# Tuning a minibinder against a bacterial polyketide cyclase

The target is a bacterial polyketide cyclase, possibly one domain of a larger protein, and the binder is a three-helix design of 77 residues.

Target sequence: MSTPRHIGISIACSLERAYALLAPPEHFPLWASGLAGALRRAGDGWLADTPHGAMPVRFSPLNDYGVLDHWLSPPGQAEVYIPLRLLARDDGCELVLTLFRPPGVDDARFEADAAWMARDLAAAKAWLESQPAS

Starting design: KKYGYVFTEELYEILVEQQRFLIEDMSPEEAADYLRRRIAMLERLVEEGDDPEYVRMVRFALAVARRVLREHEEEQQ

Backbone model:
Amino acid sequence: MSTPRHIGISIACSLERAYALLAPPEHFPLWASGLAGALRRAGDGWLADTPHGAMPVRFSPLNDYGVLDHWLSPPGQAEVYIPLRLLARDDGCELVLTLFRPPGVDDARFEADAAWMARDLAAAKAWLESQPAS
Amino acid sequence: KKYGYVFTEELYEILVEQQRFLIEDMSPEEAADYLRRRIAMLERLVEEGDDPEYVRMVRFALAVARRVLREHEEEQQ
């Protein structure tokens, strides 16, 4: 079992506000551009337009615990679990994504995926910190 | 205004870099195809949107995608 990568970023925004802004699937185009570039409803679920075609996406139910998990169903591949969590802090919150190495993925590809995720978290931070306080 | 989302130049440049990184491992043809599909989808979301704040957000994402496609096409000349 390979070691996962835990990718985090500090955001100067309360957990509650960060959750309100990040949880709606319609907001994904601003920060998760690679996976949810053009996220749309399709029946009971959601479809993301990705470099490799339309991909079903499932989201964790709304909750009070900062859980922003989602599951990706790339065509012809096993479902990919993307844990994403907000952790409360006195001066804001931490946004933490866990990236598991898929079978057969070499180090270079895995590091590229991790760098991708770090850029998404940076976009989320930039967006959240630029919003007016409620 | 209840929903005054702010879209900064810093955010724009971060999103441009994200898109550049996404297409880096694609063939030139795959990258162009992806970017064109993304633009078409975002254009539809603008047309169908009935929330002005959401439409502003989509237009911001659309500007990013258009810049990256333009740069990509110029590199292929």
């Amino acid at each position: 079992m390979s070691t996962p990568r835990h990718i985090g970023i500090s955001i100067a925004c309360s957990l509650e506000r960060a959750y309100a802004l990040l949880a709606p699937p319609e907001h994904f185009p601003l920060w998760a551009s690679g996976l949810a570039g053009a996220l749309r409803r399709a029946g009971d679920g959601w479809l993301a337009d990705t470099p490799h075609g339309a991909m079903p996406v499932r989201f964790s139910p709304l909750n009070d615990y900062g859980v922003l998990d989602h599951w990706l169903s790339p065509p012809g591949q096993a479902e990919v679990y993307i844990p994403l969590r907000l952790l409360a802090r006195d001066d804001g919150c931490e946004l933490v994504l866990t990236l598991f190495r898929p079978p057969g993925v070499d180090d270079a590809r895995f590091e590229a995926d991790a760098a991708w995720m770090a850029r998404d978290l940076a976009a989320a931070k930039a967006w959240l910190e630029s919003q007016p306080a409620s | 205004k209840k929903y005054g989302y702010v879209f900064t130049e810093e955010l724009y440049e971060i999103l441009v870099e994200q898109q550049r990184f996404l297409i880096e491992d694609m063939s030139p043809e795959e990258a162009a195809d992806y970017l064109r599909r993304r633009i078409a989808m975002l254009e539809r979301l603008v047309e169908e949107g009935d929330d002005p704040e959401y439409v502003r957000m989509v237009r911001f994402a659309l500007a990013v995608a258009r810049r990256v496609l333009r740069e990509h096409e110029e590199e292929q000349q």

The binder's N-terminal loop lies against target L21, W127, Q131 and P132. Helix 1 runs along the target helix bearing W116, R119, D120 and A123, and also reaches target L30, W31 and S33. Helix 2 covers target G37 to R40 and D49 to P51, while helix 3 meets target E26, H27 and L30.

None of these binders has been made or tested; every structure and binding effect is a prediction. Each round mutates the best design so far and is compared with it.

## Round 1: Y34L

Binder Y34, in helix 2, rests against target T50 and P51. Carrying Y34L, the binder is predicted to bind like the starting design, which stays in place. The leucine finds no lasting partner, so the ring's contacts seem to contribute little here.

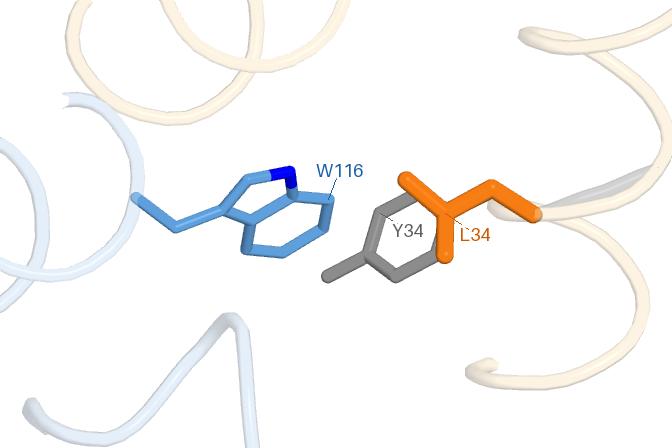
Y34L near target W116, with the old binder laid onto the new pose; old side chains are gray, new ones orange and target residues blue. Here and below, any dashes link polar atoms that lie close in one sampled model; a bond that most other predictions lack is treated as absent in the text.

## Round 2: L22V

Binder L22, in helix 1, leans on target W116. With L22V, predicted binding is flat, and the mutation is not kept. Valine still reaches W116 and adds target G34, which may make up for its smaller size.

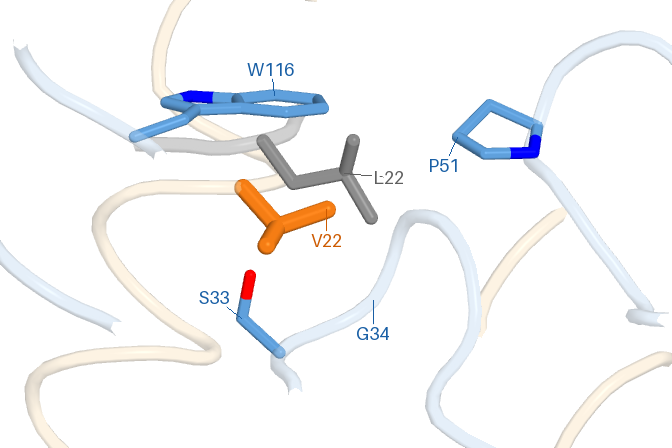
L22V with target S33, G34, P51 and W116.

## Round 3: Y5E/M57H

Binder Y5, in the N-terminal loop, touches target L21, W127 and Q131; M57, in helix 3, touches target H27 and L30. Here Y5E/M57H lowers predicted binding and is discarded. The complex cannot be modelled reliably. Both mutations bring polar groups to partly nonpolar surfaces, so either could be responsible.

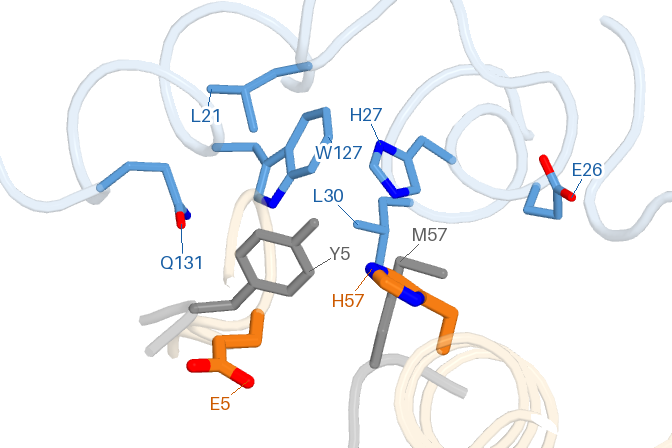
Y5E/M57H with target L21, E26, H27, L30, W127 and Q131.

## Round 4: Q18K/Y34F

Binder Q18, in helix 1, hydrogen-bonds to target S33 and D120 and to the backbone of W31 and R119. Binder Y34 lies on target T50 and P51. For Q18K/Y34F, the predicted verdict is favorable, and the pair becomes the best design so far.

Lysine keeps the W31 bond, lies along S33 and R119, and forms a salt bridge with D120. Phenylalanine preserves the tyrosine's contacts. Pairing opposite charges is a plausible source of the gain, though neither mutation is tried alone.

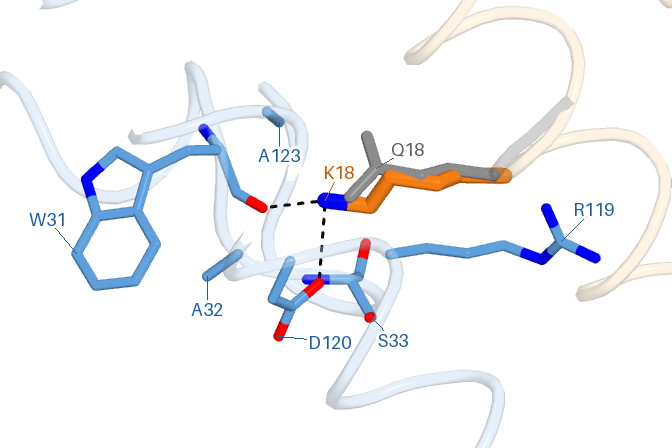
Q18K with target W31, A32, S33, R119, D120 and A123.

## Round 5: K18F

Binder K18 links the target's W31 backbone and D120. Carrying K18F, the binder is expected to bind worse, so lysine stays. The binder's placement becomes uncertain, probably because a phenyl ring offers neither a hydrogen-bond donor nor a charge.

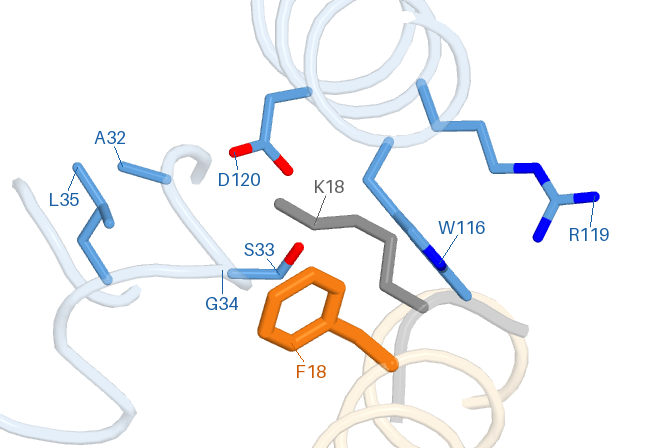
K18F with target A32 to L35, W116, R119 and D120.

## Round 6: M57H

Binder M57 now touches target H27, L30 and W127. With M57H alone, predicted binding goes down, and the mutation is dropped. No trustworthy pose emerges. Histidine may be too polar or rigid to replace methionine, and it could account for round 3 without clearing Y5E.

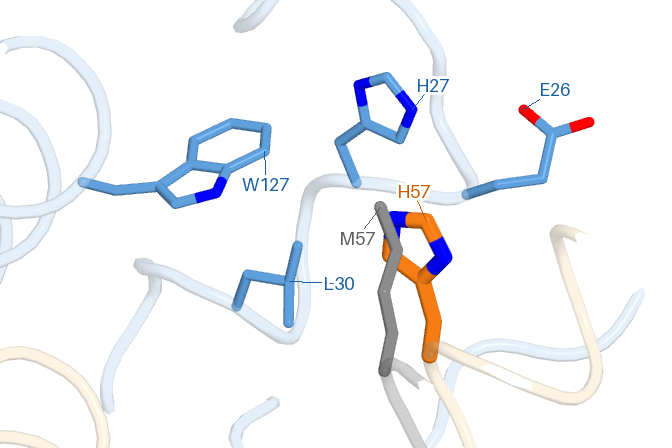
M57H with target E26, H27, L30 and W127.

## Round 7: M26F/M57L

Binder M26, in the loop after helix 1, touches target P51, while M57 meets target H27, L30 and W127. Here M26F/M57L lowers predicted binding and is set aside. The pose is again uncertain. Both replacements are hydrophobic, so shape may be the problem, but the blame cannot be divided.

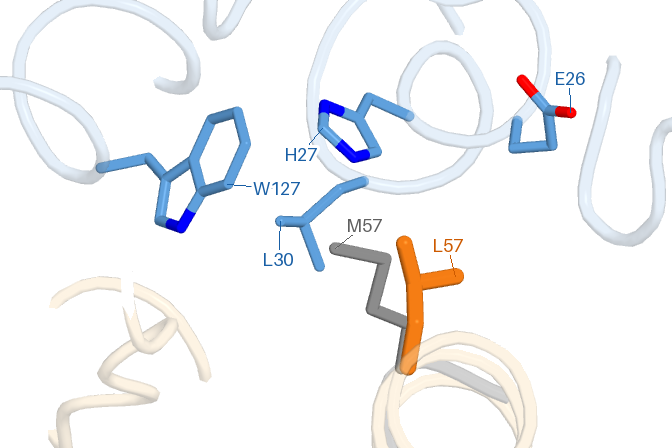
M57L with target E26, H27, L30 and W127.

## Round 8: L22K/M26S

Binder L22 contacts target W116, and M26 contacts target P51. For L22K/M26S, the predicted verdict is neutral, and the design stays as it was. Lysine still lies against W116, presumably through its hydrocarbon stem, while serine only grazes P51. Neither position appears to need its original hydrophobic residue.

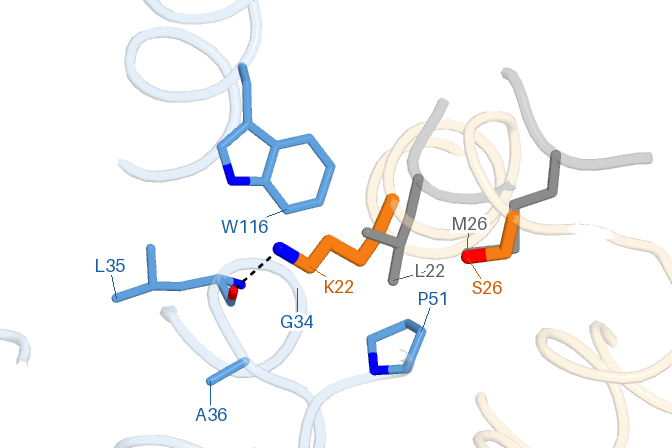
L22K/M26S with target G34, L35, A36, P51 and W116.

## Round 9: E17A

Binder E17, in helix 1, forms a salt bridge with target R119. Carrying E17A, the binder is predicted to bind about as well as before, and E17 is retained. Alanine loses the bridge, while binder R38 gains one with target D49. That may compensate, or the original bridge may simply be worth little.

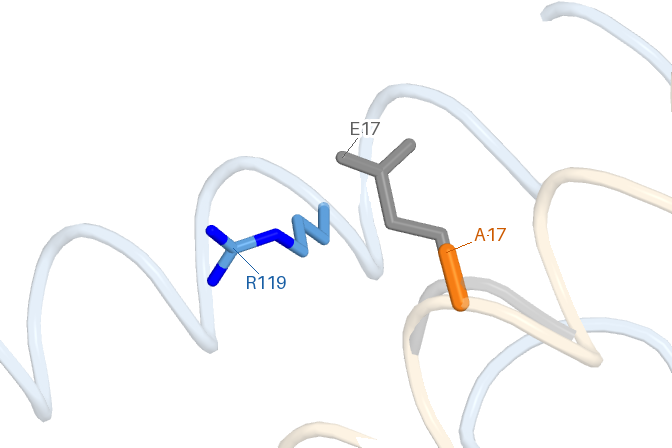
E17A with target R119.

## Round 10: K18W

Binder K18 bonds to target W31 and D120 and brushes S33 and R119. With K18W, predicted binding falls, and the mutation is rejected. The model cannot settle on a pose. As with phenylalanine, a bulky, uncharged ring seems ill suited to this polar site.

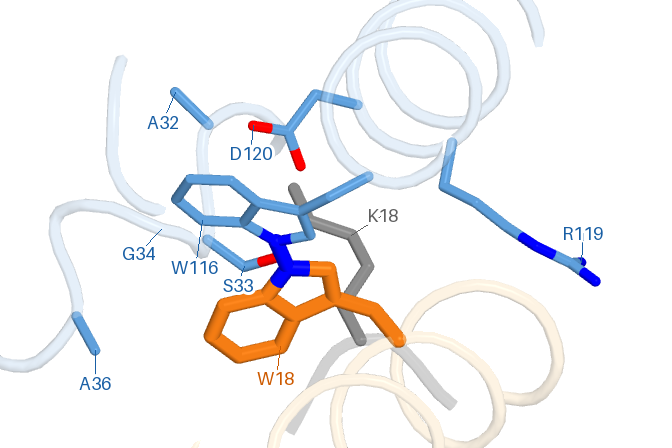
K18W with target A32, S33, G34, A36, W116, R119 and D120.

## Round 11: V6G

Binder V6, in the N-terminal loop, makes backbone hydrogen bonds to target W127 and Q131 and rests on P132. Here V6G sharply lowers predicted binding, so valine stays. No dependable pose remains. Glycine removes the side chain and frees the backbone, likely making those bonds harder to hold.

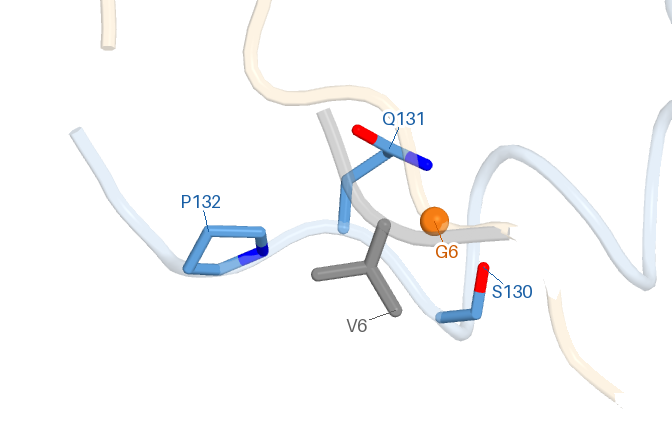
V6G with target S130, Q131 and P132.

## Round 12: Y5H/R38I

Binder Y5 touches target L21, H27, W127 and Q131; R38, in helix 2, hydrogen-bonds to the target's D49 backbone. For Y5H/R38I, the predicted verdict is strongly unfavorable, and both are discarded. The complex is too uncertain to read. Histidine offers less nonpolar surface and isoleucine has no side-chain donor, so either could matter.

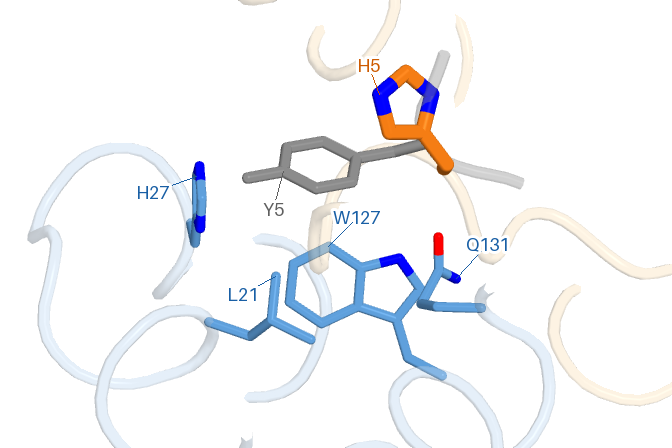
Y5H laid onto the earlier design's pose, with target L21, H27, W127 and Q131.

## Round 13: A61L

Binder A61, in helix 3, has no consistent contact with the target. Carrying A61L, the binder is predicted to bind far better and becomes the best design so far.

Leucine reaches target P29 and L30, apparently covering nonpolar surface that alanine was too short to touch. Smaller shifts accompany it, including a salt bridge from binder R38 to target D49.

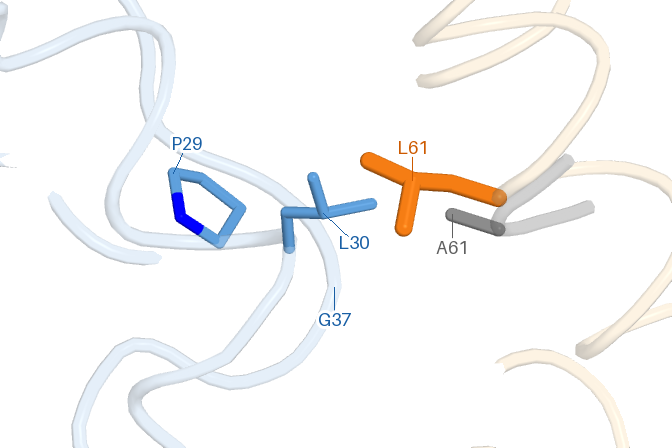
A61L with target P29, L30 and G37.

## Round 14: F60L

Binder F60, in helix 3, also sits against target L30. With F60L, predicted binding drops, so phenylalanine stays. Leucine scarcely reaches L30, binder L61 loses it too, and binder V6 loses its bond to target W127. The larger ring may support the fit of its neighbors.

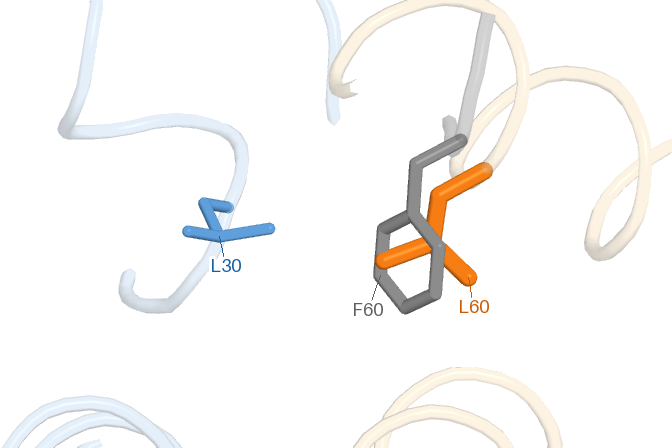
F60L with target L30.

## Round 15: L11I/L61I

Binder L11, in helix 1, contacts target A123 and W127, while L61 covers target P29 and L30. Here L11I/L61I greatly lowers predicted binding and is dropped. I11 shifts to target A126, I61 keeps only P29, and binder V6 loses its W127 bond. Isoleucine branches closer to the backbone, which may spoil either fit.

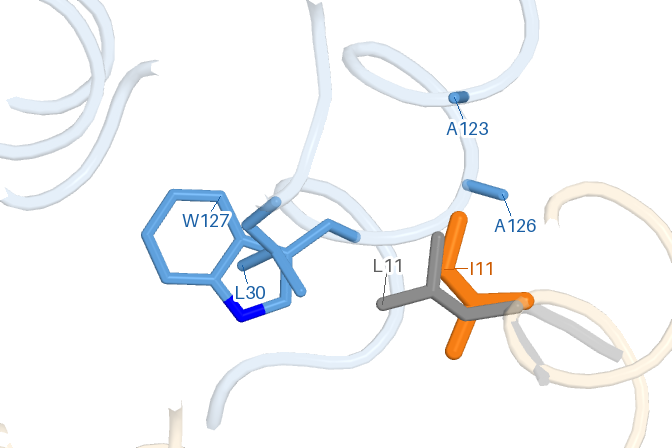
L11I, from the double mutant, with target L30, A123, A126 and W127.

## Round 16: L11I

Now only binder L11, against target A123 and W127, is changed. For L11I, the predicted verdict is strongly unfavorable, and leucine stays. Isoleucine keeps W127 but trades A123 for A126, and binder V6 again loses its W127 bond. This mutation suffices for a large loss, probably by disturbing the nearby loop; the effect of L61I remains unknown.

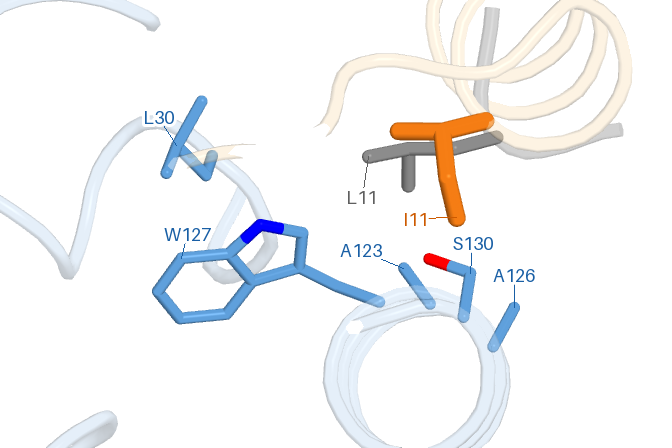
L11I with target L30, A123, A126, W127 and S130.

## Round 17: K18Y/R38H

Binder K18 bonds to target W31 and D120; R38 bonds to the target's A36 and D49 backbone and pairs with D49's charge. Carrying K18Y/R38H, the binder is predicted to bind far worse, and neither is kept.

Tyrosine touches target S33, G34 and W116 but makes neither of lysine's bonds. Histidine touches target G37 and hydrogen-bonds to D49. Losing both salt bridges is a likely cause, though their shares are unknown.

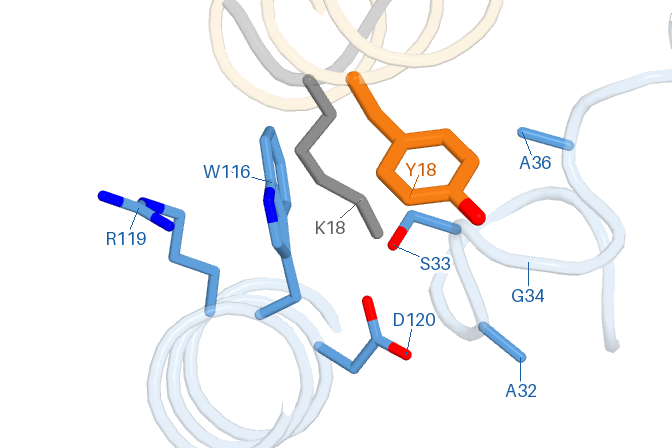
K18Y with target A32, S33, G34, A36, W116, R119 and D120.

## Round 18: F7Y/F21R

Binder F7, in the N-terminal loop, touches target L30; F21, in helix 1, lies on target W116 and R119. With F7Y/F21R, predicted binding goes up, making this the best design so far.

Tyrosine adds target W127, and binder K18 and R37 gain hydrogen bonds. Arginine keeps the phenylalanine's partners, despite bringing a like charge near R119. The extra contacts may help, but neither mutation can be credited alone.

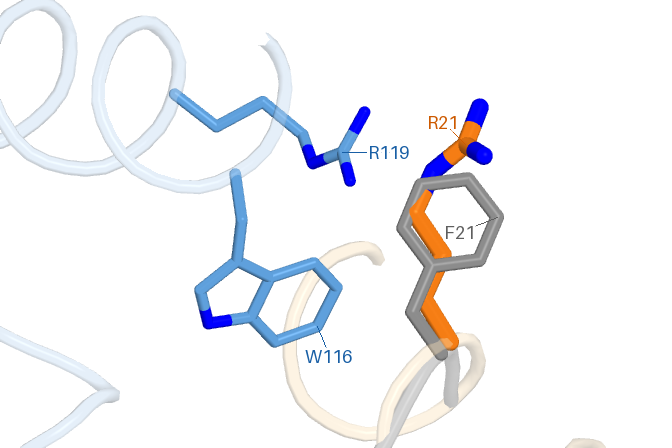
F21R with target W116 and R119.

## Round 19: Y7L

Binder Y7 touches target L30 and W127. Here Y7L raises predicted binding and is carried forward. Leucine keeps both partners, while binder Y3 gains a backbone bond to target R17 and contacts with target P24 and H27. Binder Y5 and L11 lose some contacts, but the smaller side chain may let the loop settle better overall.

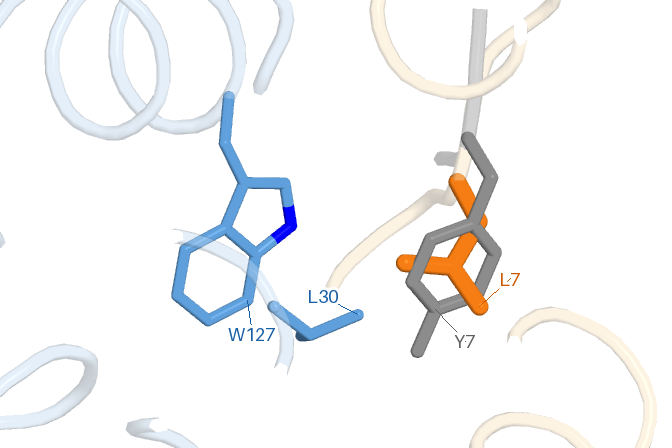
Y7L with target L30 and W127.

## The final design

The best design overall carries F7L/Q18K/F21R/Y34F/A61L. It has a confidently modelled interface and is predicted to bind far better than the start.

Final design: KKYGYVLTEELYEILVEKQRRLIEDMSPEEAADFLRRRIAMLERLVEEGDDPEYVRMVRFLLAVARRVLREHEEEQQ

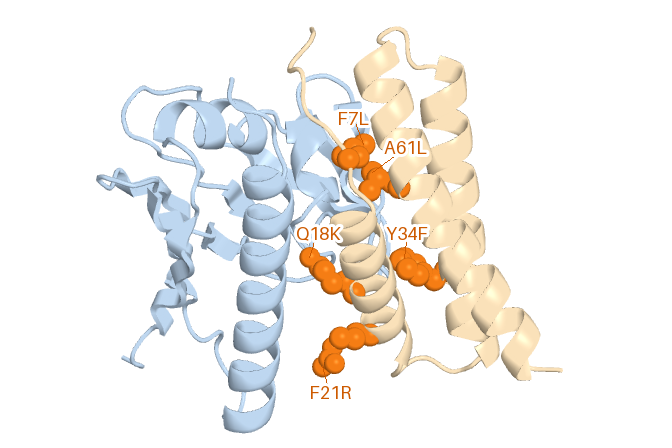
The final complex, with the target pale blue, the binder pale orange and side chains that differ from the start as orange spheres.

## What this target wants from a binder

The predictions favor well-fitted nonpolar side chains around target P29, L30 and W127: leucine at binder positions 7, 11 and 61, phenylalanine at 60 and methionine at 57. Hydrophobicity alone is not enough, since L11I and F60L both lower predicted binding, and polar histidine fares poorly at 57.

In the binder's N-terminal loop, they favor valine over glycine at 6, where the backbone bonds to target W127 and Q131. Binder Y5 is worth keeping, although it is only ever changed alongside another residue.

At the polar sites, the predictions favor lysine at binder position 18, reaching target D120 and the W31 backbone, and argue against aromatic rings there. Binder R38, beside target D49, also looks useful, with the same caveat as Y5.

Binder positions 17, 22, 26 and 34 appear more forgiving, each accepting a smaller or more polar residue with little predicted change, though a bulky ring at 26 remains in doubt.